Mutating a nanobody against an HNH endonuclease

The starting design was a 121-residue nanobody (VHH) that sat against an HNH endonuclease using all three CDRs and part of its framework. Every structure and effect described here was computed, with no binding measurements involved.

Target sequence: MIAPLVLLALVVGATASGQDLWADTDASVGASPATQPTPAPPAPGAPAPSAPAQNAPAQNAPAGTALALLETIPVKGRSAKTGYDRDSQFGQAWADVDRNGCDTRNDILNRDLADTTKSGACRVLTGVLADPYTATTISFTRGAVTSSAVQIDHVVALMDAWQKGAQQLTQEQRVALANDPINLIAVDGPTNSRKGASDAASWLPPNKTFRCEYVARQVSIKAAYGLWMTSAEKSQIATVLSTCPDQPAFSSDLAAQRAAG

Starting nanobody: QVQLVESGGGLVQAGGSLRLSCAASGRTSGIEVSGWFRQAPGKEREFVAVVRGFFGIKDYAHSVKGRFTISRDNAKNTVYLQMNSLKPEDTAVYYCAVFLRISAQRLYQYWGQGTQVTVSS

Folding the sequences together gives this model.
Amino acid sequence: MIAPLVLLALVVGATASGQDLWADTDASVGASPATQPTPAPPAPGAPAPSAPAQNAPAQNAPAGTALALLETIPVKGRSAKTGYDRDSQFGQAWADVDRNGCDTRNDILNRDLADTTKSGACRVLTGVLADPYTATTISFTRGAVTSSAVQIDHVVALMDAWQKGAQQLTQEQRVALANDPINLIAVDGPTNSRKGASDAASWLPPNKTFRCEYVARQVSIKAAYGLWMTSAEKSQIATVLSTCPDQPAFSSDLAAQRAAG
Amino acid sequence: QVQLVESGGGLVQAGGSLRLSCAASGRTSGIEVSGWFRQAPGKEREFVAVVRGFFGIKDYAHSVKGRFTISRDNAKNTVYLQMNSLKPEDTAVYYCAVFLRISAQRLYQYWGQGTQVTVSS
């Protein structure tokens, strides 16, 4: 009879998005040759910027709130699941989409873990997560049986996105959504598994103090990628945001780069 | 800073048409969302139509779908709302709004002053 690895993949076949197999999320994703990093900061010699942001009252610029951005998101029902396939529609897991030499999983681990140790420039071996979903502290140790204690969650799950507008995107835009840093956070593995592909009407983080940021990330991703919400989803998000009316919206630098490119 | 100037409002009989314009000036690169909202006397502001700058996706409130069309002229930094088959319940102040990326991972919102649309029966 076939070994547990095949059965494990078949058993989780009902979970479609946001949940990578722990082996897949911890696999040697960086085995592909990394492209050379793009020089990030501008050279010395201040350009004489006539940048309009310096003309605006920078401290007085009105921050865009998640509640205001929520108003722009349409209410529609779920599209069919037909045609959903994580790899063919959203690309391979944890690609190096910003071409910094590191895959997306290691980028998020480096961002979200404290006190990390690494192998080389990218590969996180250990670290400490202040888990936003549970408000608990989780020690991360890379390994075949330990890596799943910390997972990278798609805050807007990929199956949810598929049923709510991602079918109308290009494959490149779906790859961007799957690897967008505002849609990705390192979290408790068991809690991420319970979330599954739920929207905010079906699941919110147990840590109530994170709920405002959680739904703000969902609103911001859905606005940036042209996704919609169900009426129950939008109503629940509005209820959460009413307790934090100043919660800022997020901008997707990745979506902006891909639209220009 | 971005300034938004709406125009094209006015008085029209039911069944008529108007075209609203929203001209953006100042620092306009990085607009992620442009949209139209409206507020009738004694009511909350409500969404009317939106166009998303990165992908060109357009969305409409249910009450105006099929009657209103949003469009954008990137060369003029102008967003239009073509309003056809107008009804008295479309009477409101219409506001243009944009959500603009100025800094990494933060959006800023700007609103126009509003333009009155009055639909007489």

Numbering runs sequentially along each chain, not by an antibody scheme. Framework residues F37, R45 and F47 met the target helix carrying E71 and T72, CDR2 reached target A223 to G226, and CDR3 lay along target loops A61 to G64 and P248 to S251. Each mutant was built on the reference, the best design so far, and compared with it.

The first mutant, R52→T, R101→L and Y108→T, was expected to be a much weaker binder and had no reliable pose. R52 had hydrogen-bonded to target T72, R101 had formed a salt bridge with target D253, and Y108 had covered target A61 to A63. Shorter, uncharged replacements for the arginines probably could not keep their polar contacts.

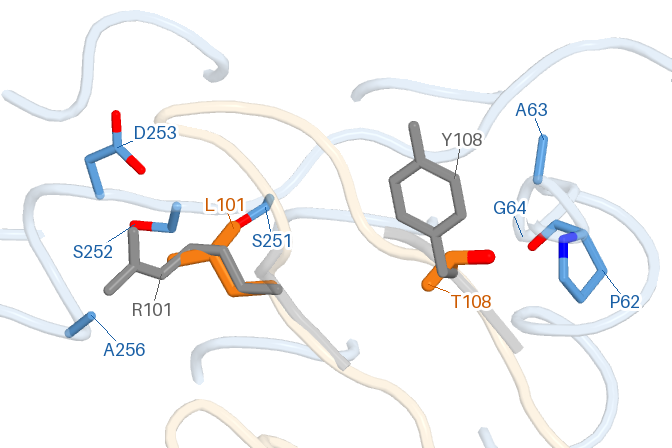
R101→L and Y108→T on the earlier pose near target D253 and P62, with old side chains gray, new ones orange and target residues blue. Only one of the repeated predictions is pictured each time, with dashes for its possible hydrogen bonds; some don't hold up in repeat predictions, and the text doesn't count them.

F55→G with R106→L was also expected to bind far more weakly, and could not be placed with confidence. F55 had rested against target Q173, A224 and Y225, and R106 against target P248. Glycine has no side chain to fill the ring's space.

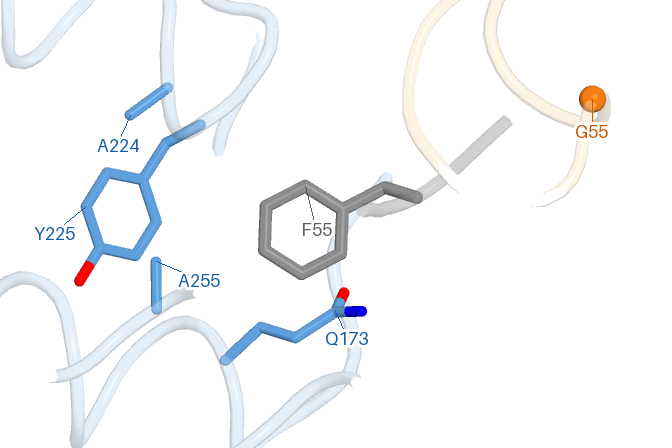
F55→G on the earlier pose, near target Q173, A224 and Y225.

R27→K with A104→L left expected binding about the same, and was not kept. Position 27 in CDR1 had no consistent target contact either way, and position 104 in CDR3 lost only a glancing one with target D253 as the pose shifted.

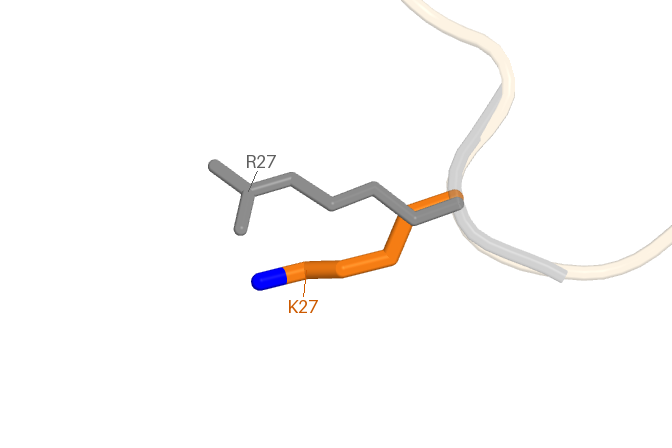
R27→K, with the old binder laid onto the new pose and no target residue close enough to draw.

Pairing F55→G with Y108→S gave what was expected to be a much weaker binder, with uncertain placement. It removed rings from both the target's Y225 patch and its P62 loop, so the two effects could not be separated.

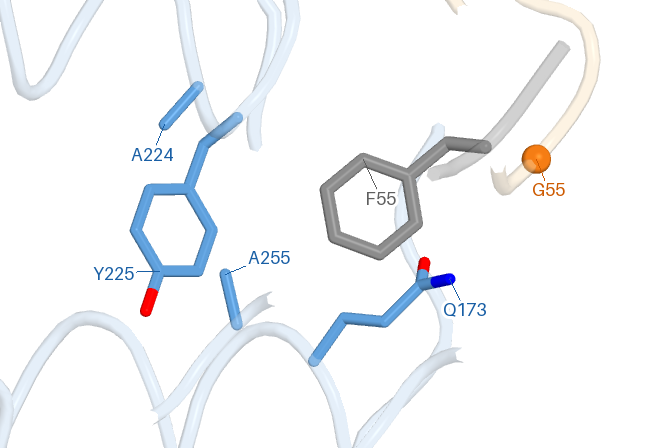
F55→G on the earlier pose, beside target Q173, Y225 and A255.

For F99→L with Q109→A, the expectation was far weaker binding, and no convincing pose emerged. F99 had lain on target A68 and L69, which a smaller leucine might cover less well. Q109 had touched target G64 and made a backbone hydrogen bond with target P62, which alanine could in principle have kept.

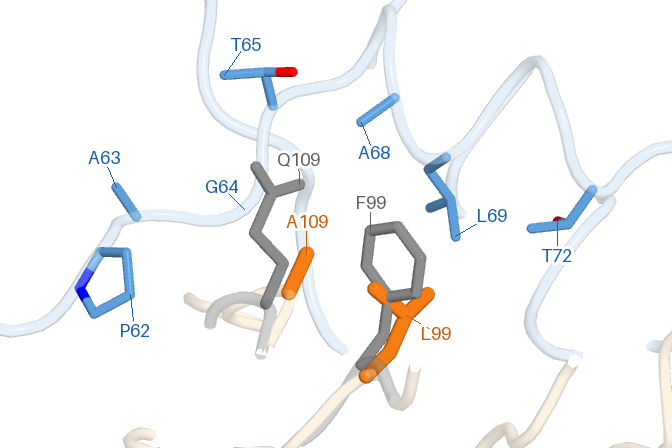
Q109→A and F99→L on the earlier pose, near target P62, G64, A68 and L69.

V33→T with F54→Q was expected to be a far weaker binder, with no dependable fit. V33 had touched target T72, and F54 target A255, A256 and A259. Both mutations added polarity, which seemed a poor match especially for those alanines.

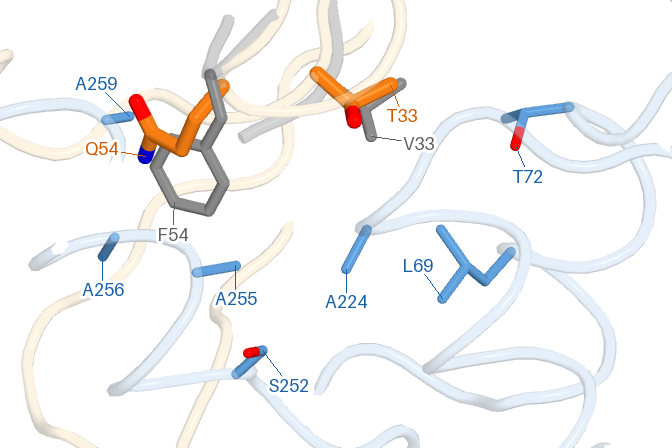
F54→Q and V33→T on the earlier pose, near target A255, A256 and T72.

V33→I with Y108→A was expected to be a stronger binder, and became the reference. The pose shifted: I33 met target A223 instead of T72, A108 only grazed target A61 to G64, and F54 lost target A256. The longer isoleucine may have fitted better, or removing tyrosine may have let CDR3 settle, but neither was tested alone.

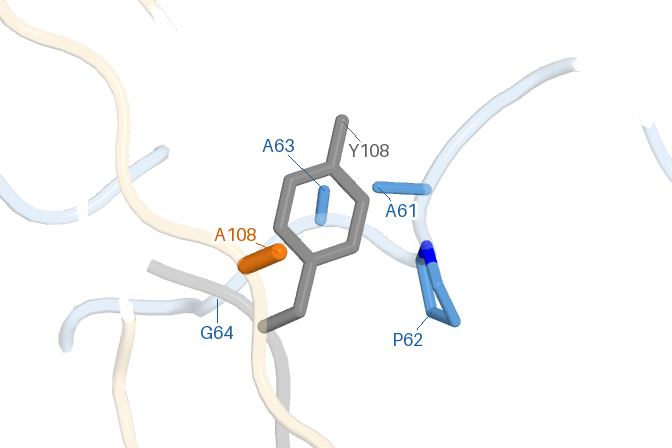
Y108→A beside target A61 to G64.

S103→L with L107→S produced a mutant expected to bind much more weakly. Neither residue at 103 held a lasting contact. L107 had nestled against target F250 and S251, whereas serine lay against target A249, with backbone hydrogen bonds to it and target G64. In the shifted pose F55 gained target A259 and R52 lost target A223. Backbone bonds apparently could not make up for the missing hydrophobic side chain.

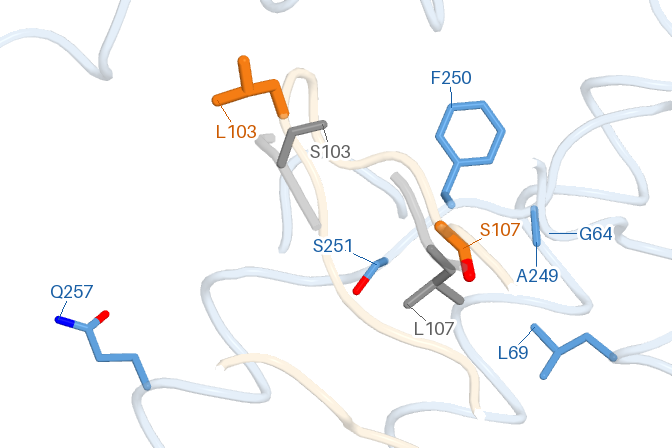
L107→S and S103→L near target G64, A249, F250 and S251.

G53→F, Q105→T and R106→L together were expected to make a stronger binder, and all were carried forward. As the pose moved, T105 made a backbone hydrogen bond with target S251, which Q105 had only brushed in the reference. Position 53 still had no regular contact, and 106 still skimmed target P248, A249 and S251. The bond may have helped, though the contacts explained little else.

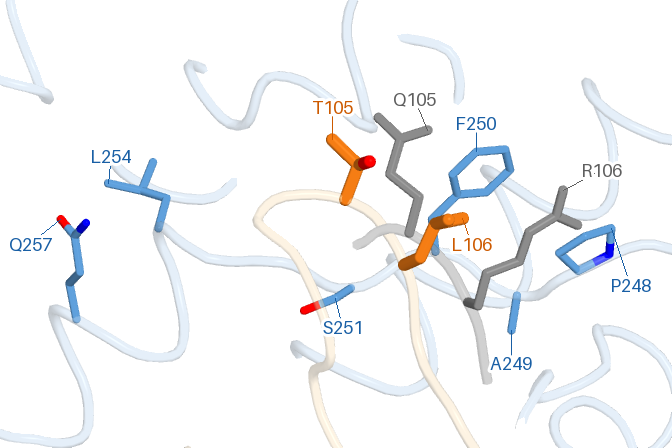
Q105→T and R106→L beside target P248 to S251.

With F54→Y and F55→I, a much weaker binder was expected, and its position was unresolved. F54 had sat among target A224, A255, A256 and A259, and F55 against target Q173 and Y225. A tyrosine hydroxyl might be awkward among alanines, but the pair left the cause open.

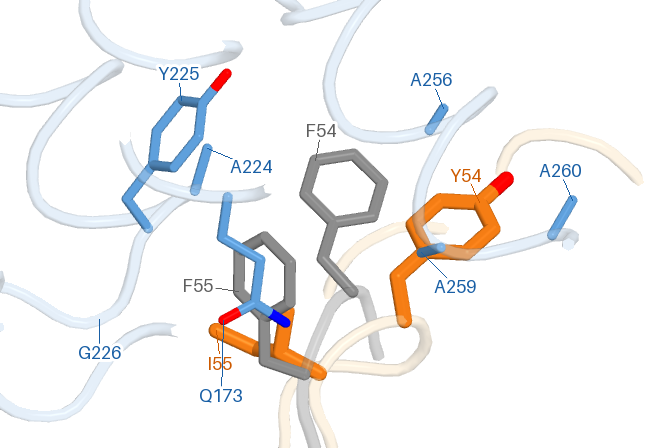
F54→Y and F55→I on the earlier pose, near target Q173, Y225, A256 and A259.

F55→G with S103→D was expected to bind far more weakly, again without a trustworthy pose. It removed the ring from target Q173 and Y225 and added negative charge where S103 had grazed target S251. Every mutant with G55 had fared badly, suggesting that the position needed a side chain.

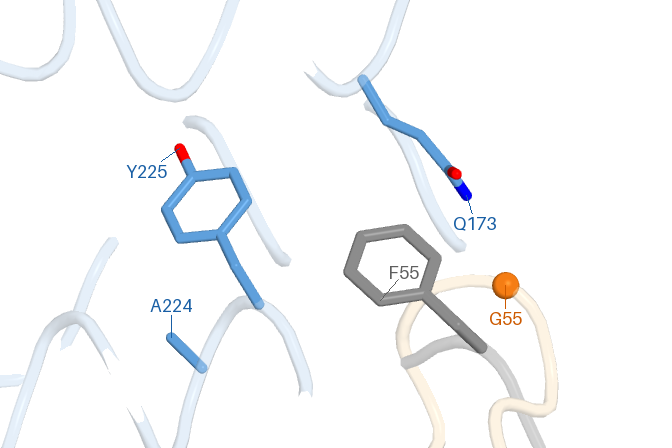
F55→G next to target Q173, A224 and Y225.

The combination A104→T, A108→Y and Q109→H was expected to be a weaker binder. T104 gained a backbone hydrogen bond with target S251, but T105 lost its own. Y108 leaned on target P62, while H109 only brushed it, giving up glutamine's hydrogen bonds to the target backbone at P62 and T65. The pose shifted, I33 left target A223, and F55 reached target A259. The losses seemingly outweighed the gains.

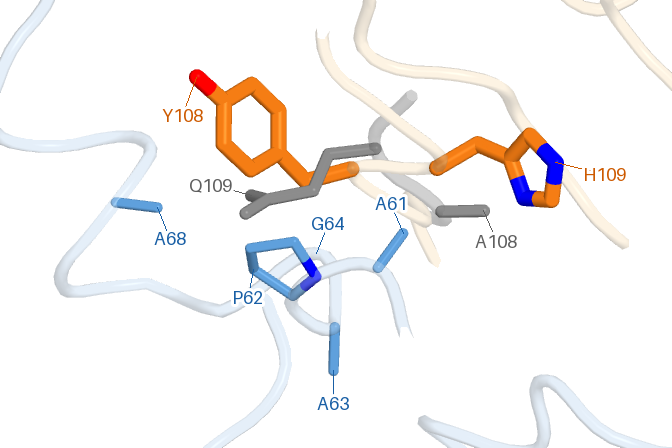
Q109→H and A108→Y near target A61 to G64, with the old binder laid onto the new pose.

F99→N with A108→L yielded an expected much weaker binder that the prediction could not confidently place. Polar asparagine probably suited target A68 and L69 poorly, and leucine added bulk where alanine had lightly touched target P62 to G64.

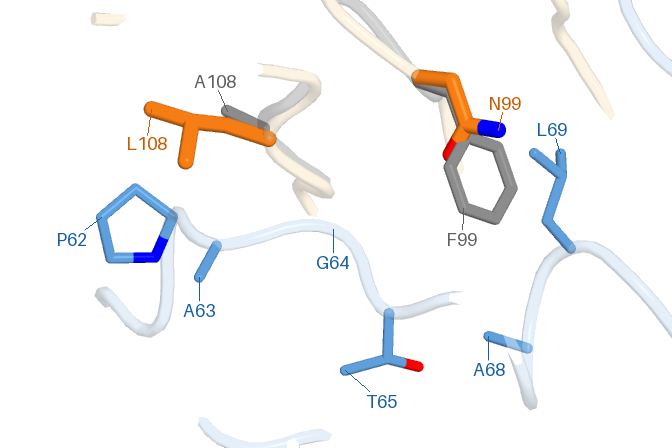
F99→N and A108→L on the earlier pose, near target A68, L69 and P62.

F55→H, R101→T and L107→T were expected to weaken binding greatly, and left no credible pose. F55 had contacted target Q173 and Y225, R101 had paired with target D253, and L107 had covered target A249 to S251. Lost charge and lost hydrophobic surface could both have contributed.

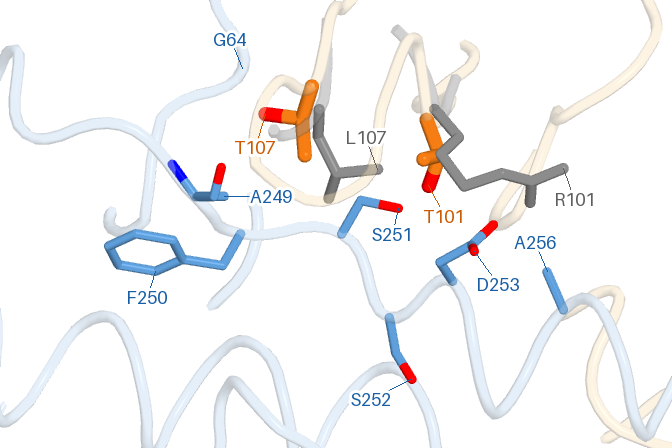
L107→T and R101→T on the earlier pose, near target F250, S251 and D253.

F55→I with L106→F was expected to be a stronger binder, and replaced the reference. In a shifted pose, I55 kept target Q173 and Y225 and added L169 and L254, while F106 turned leucine's light touch into packing against target P57, P248 and F250. T105 gained target F250, and F54 lost target A259. Branched isoleucine plausibly suited the leucines, and a flat ring the prolines. Since I55 had earlier fared badly alongside Y54, its context evidently mattered.

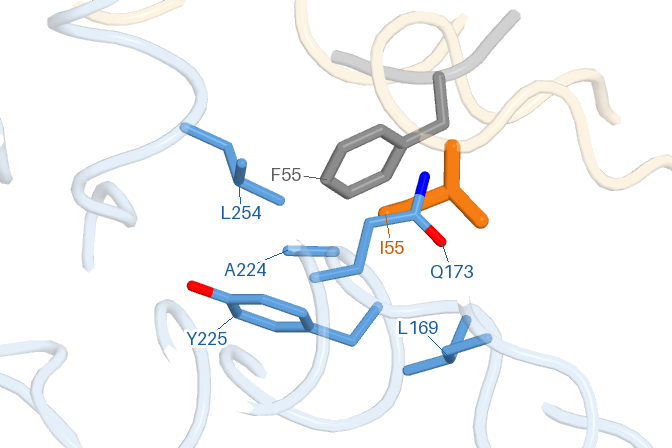
F55→I among target L169, Q173, Y225 and L254.

I55→D with F106→L was expected to be a far weaker binder, lacking any well-defined pose. It put a charge where isoleucine had met target L169 and L254, and withdrew the ring from target P57, P248 and F250. L106 had been tolerated before, making aspartate the likelier problem.

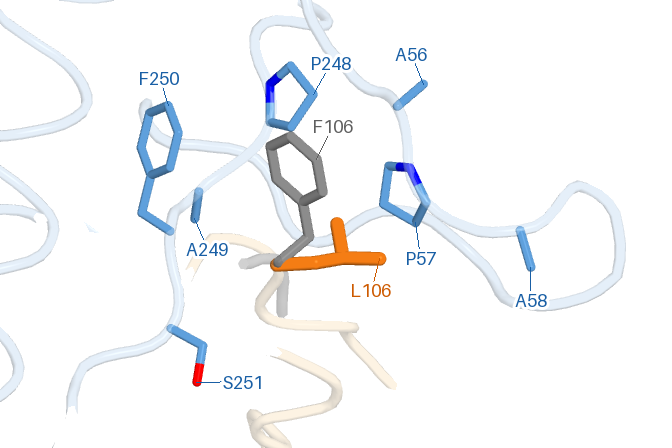
F106→L on the earlier pose, near target P57, P248 and F250.

After R52→W with F106→Y, expected binding was much weaker and the placement unreliable. R52 had hydrogen-bonded to the side chain of target T72 and the backbone of target T72 and A223, an arrangement tryptophan could hardly reproduce. Tyrosine also added a hydroxyl by target P57, P248 and F250, with unknown effect.

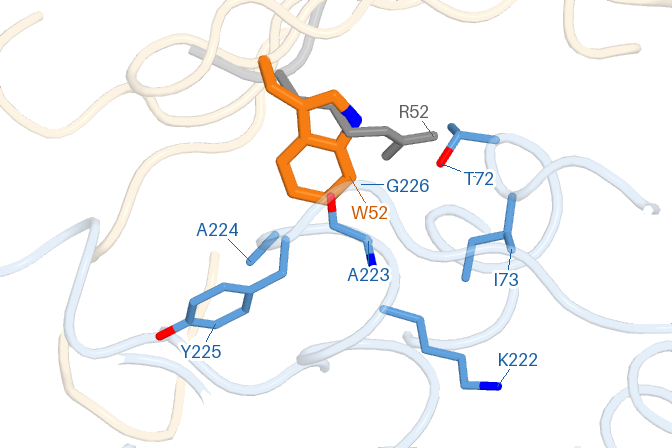
R52→W on the earlier pose, near target T72 and A223.

The best design overall carried V33→I, G53→F, F55→I, Q105→T, R106→F and Y108→A. It was expected to be a much stronger binder than the start, and its predicted interface was confident.

Final nanobody: QVQLVESGGGLVQAGGSLRLSCAASGRTSGIEISGWFRQAPGKEREFVAVVRFFIGIKDYAHSVKGRFTISRDNAKNTVYLQMNSLKPEDTAVYYCAVFLRISATFLAQYWGQGTQVTVSS

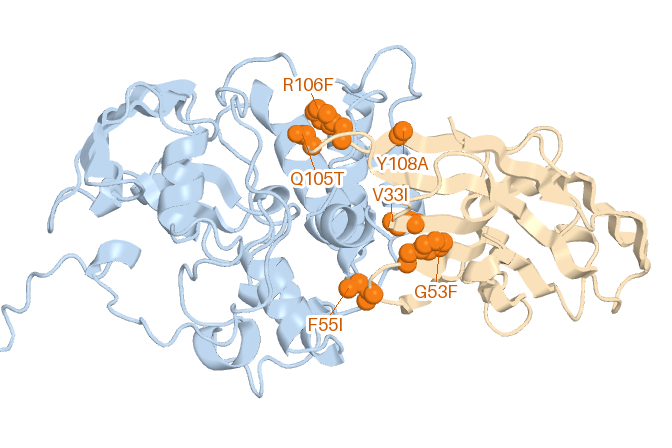
The final complex, with the target pale blue, the binder pale orange and side chains that differ from the start as orange spheres.

The predictions favored hydrophobic binder side chains at the main patches: I33 on target A223, F54 on target L254 and A255, I55 by target L169 and Y225, F99 on target A68 and L69, and F106 and L107 around target F250. They also favored keeping R52 at target T72, R101 near target S251 to D253, Q109 along the target's P62 to T65 backbone, and the CDR3 backbone bonds at 105 and 107, with a small alanine sufficing at 108. The framework contacts at target E71 persisted but were never tested. Although mutations always came in groups, the predictions argued against glycine or a charge at 55, polar residues at 54, 99 or 107, and replacing the arginines at 52 and 101.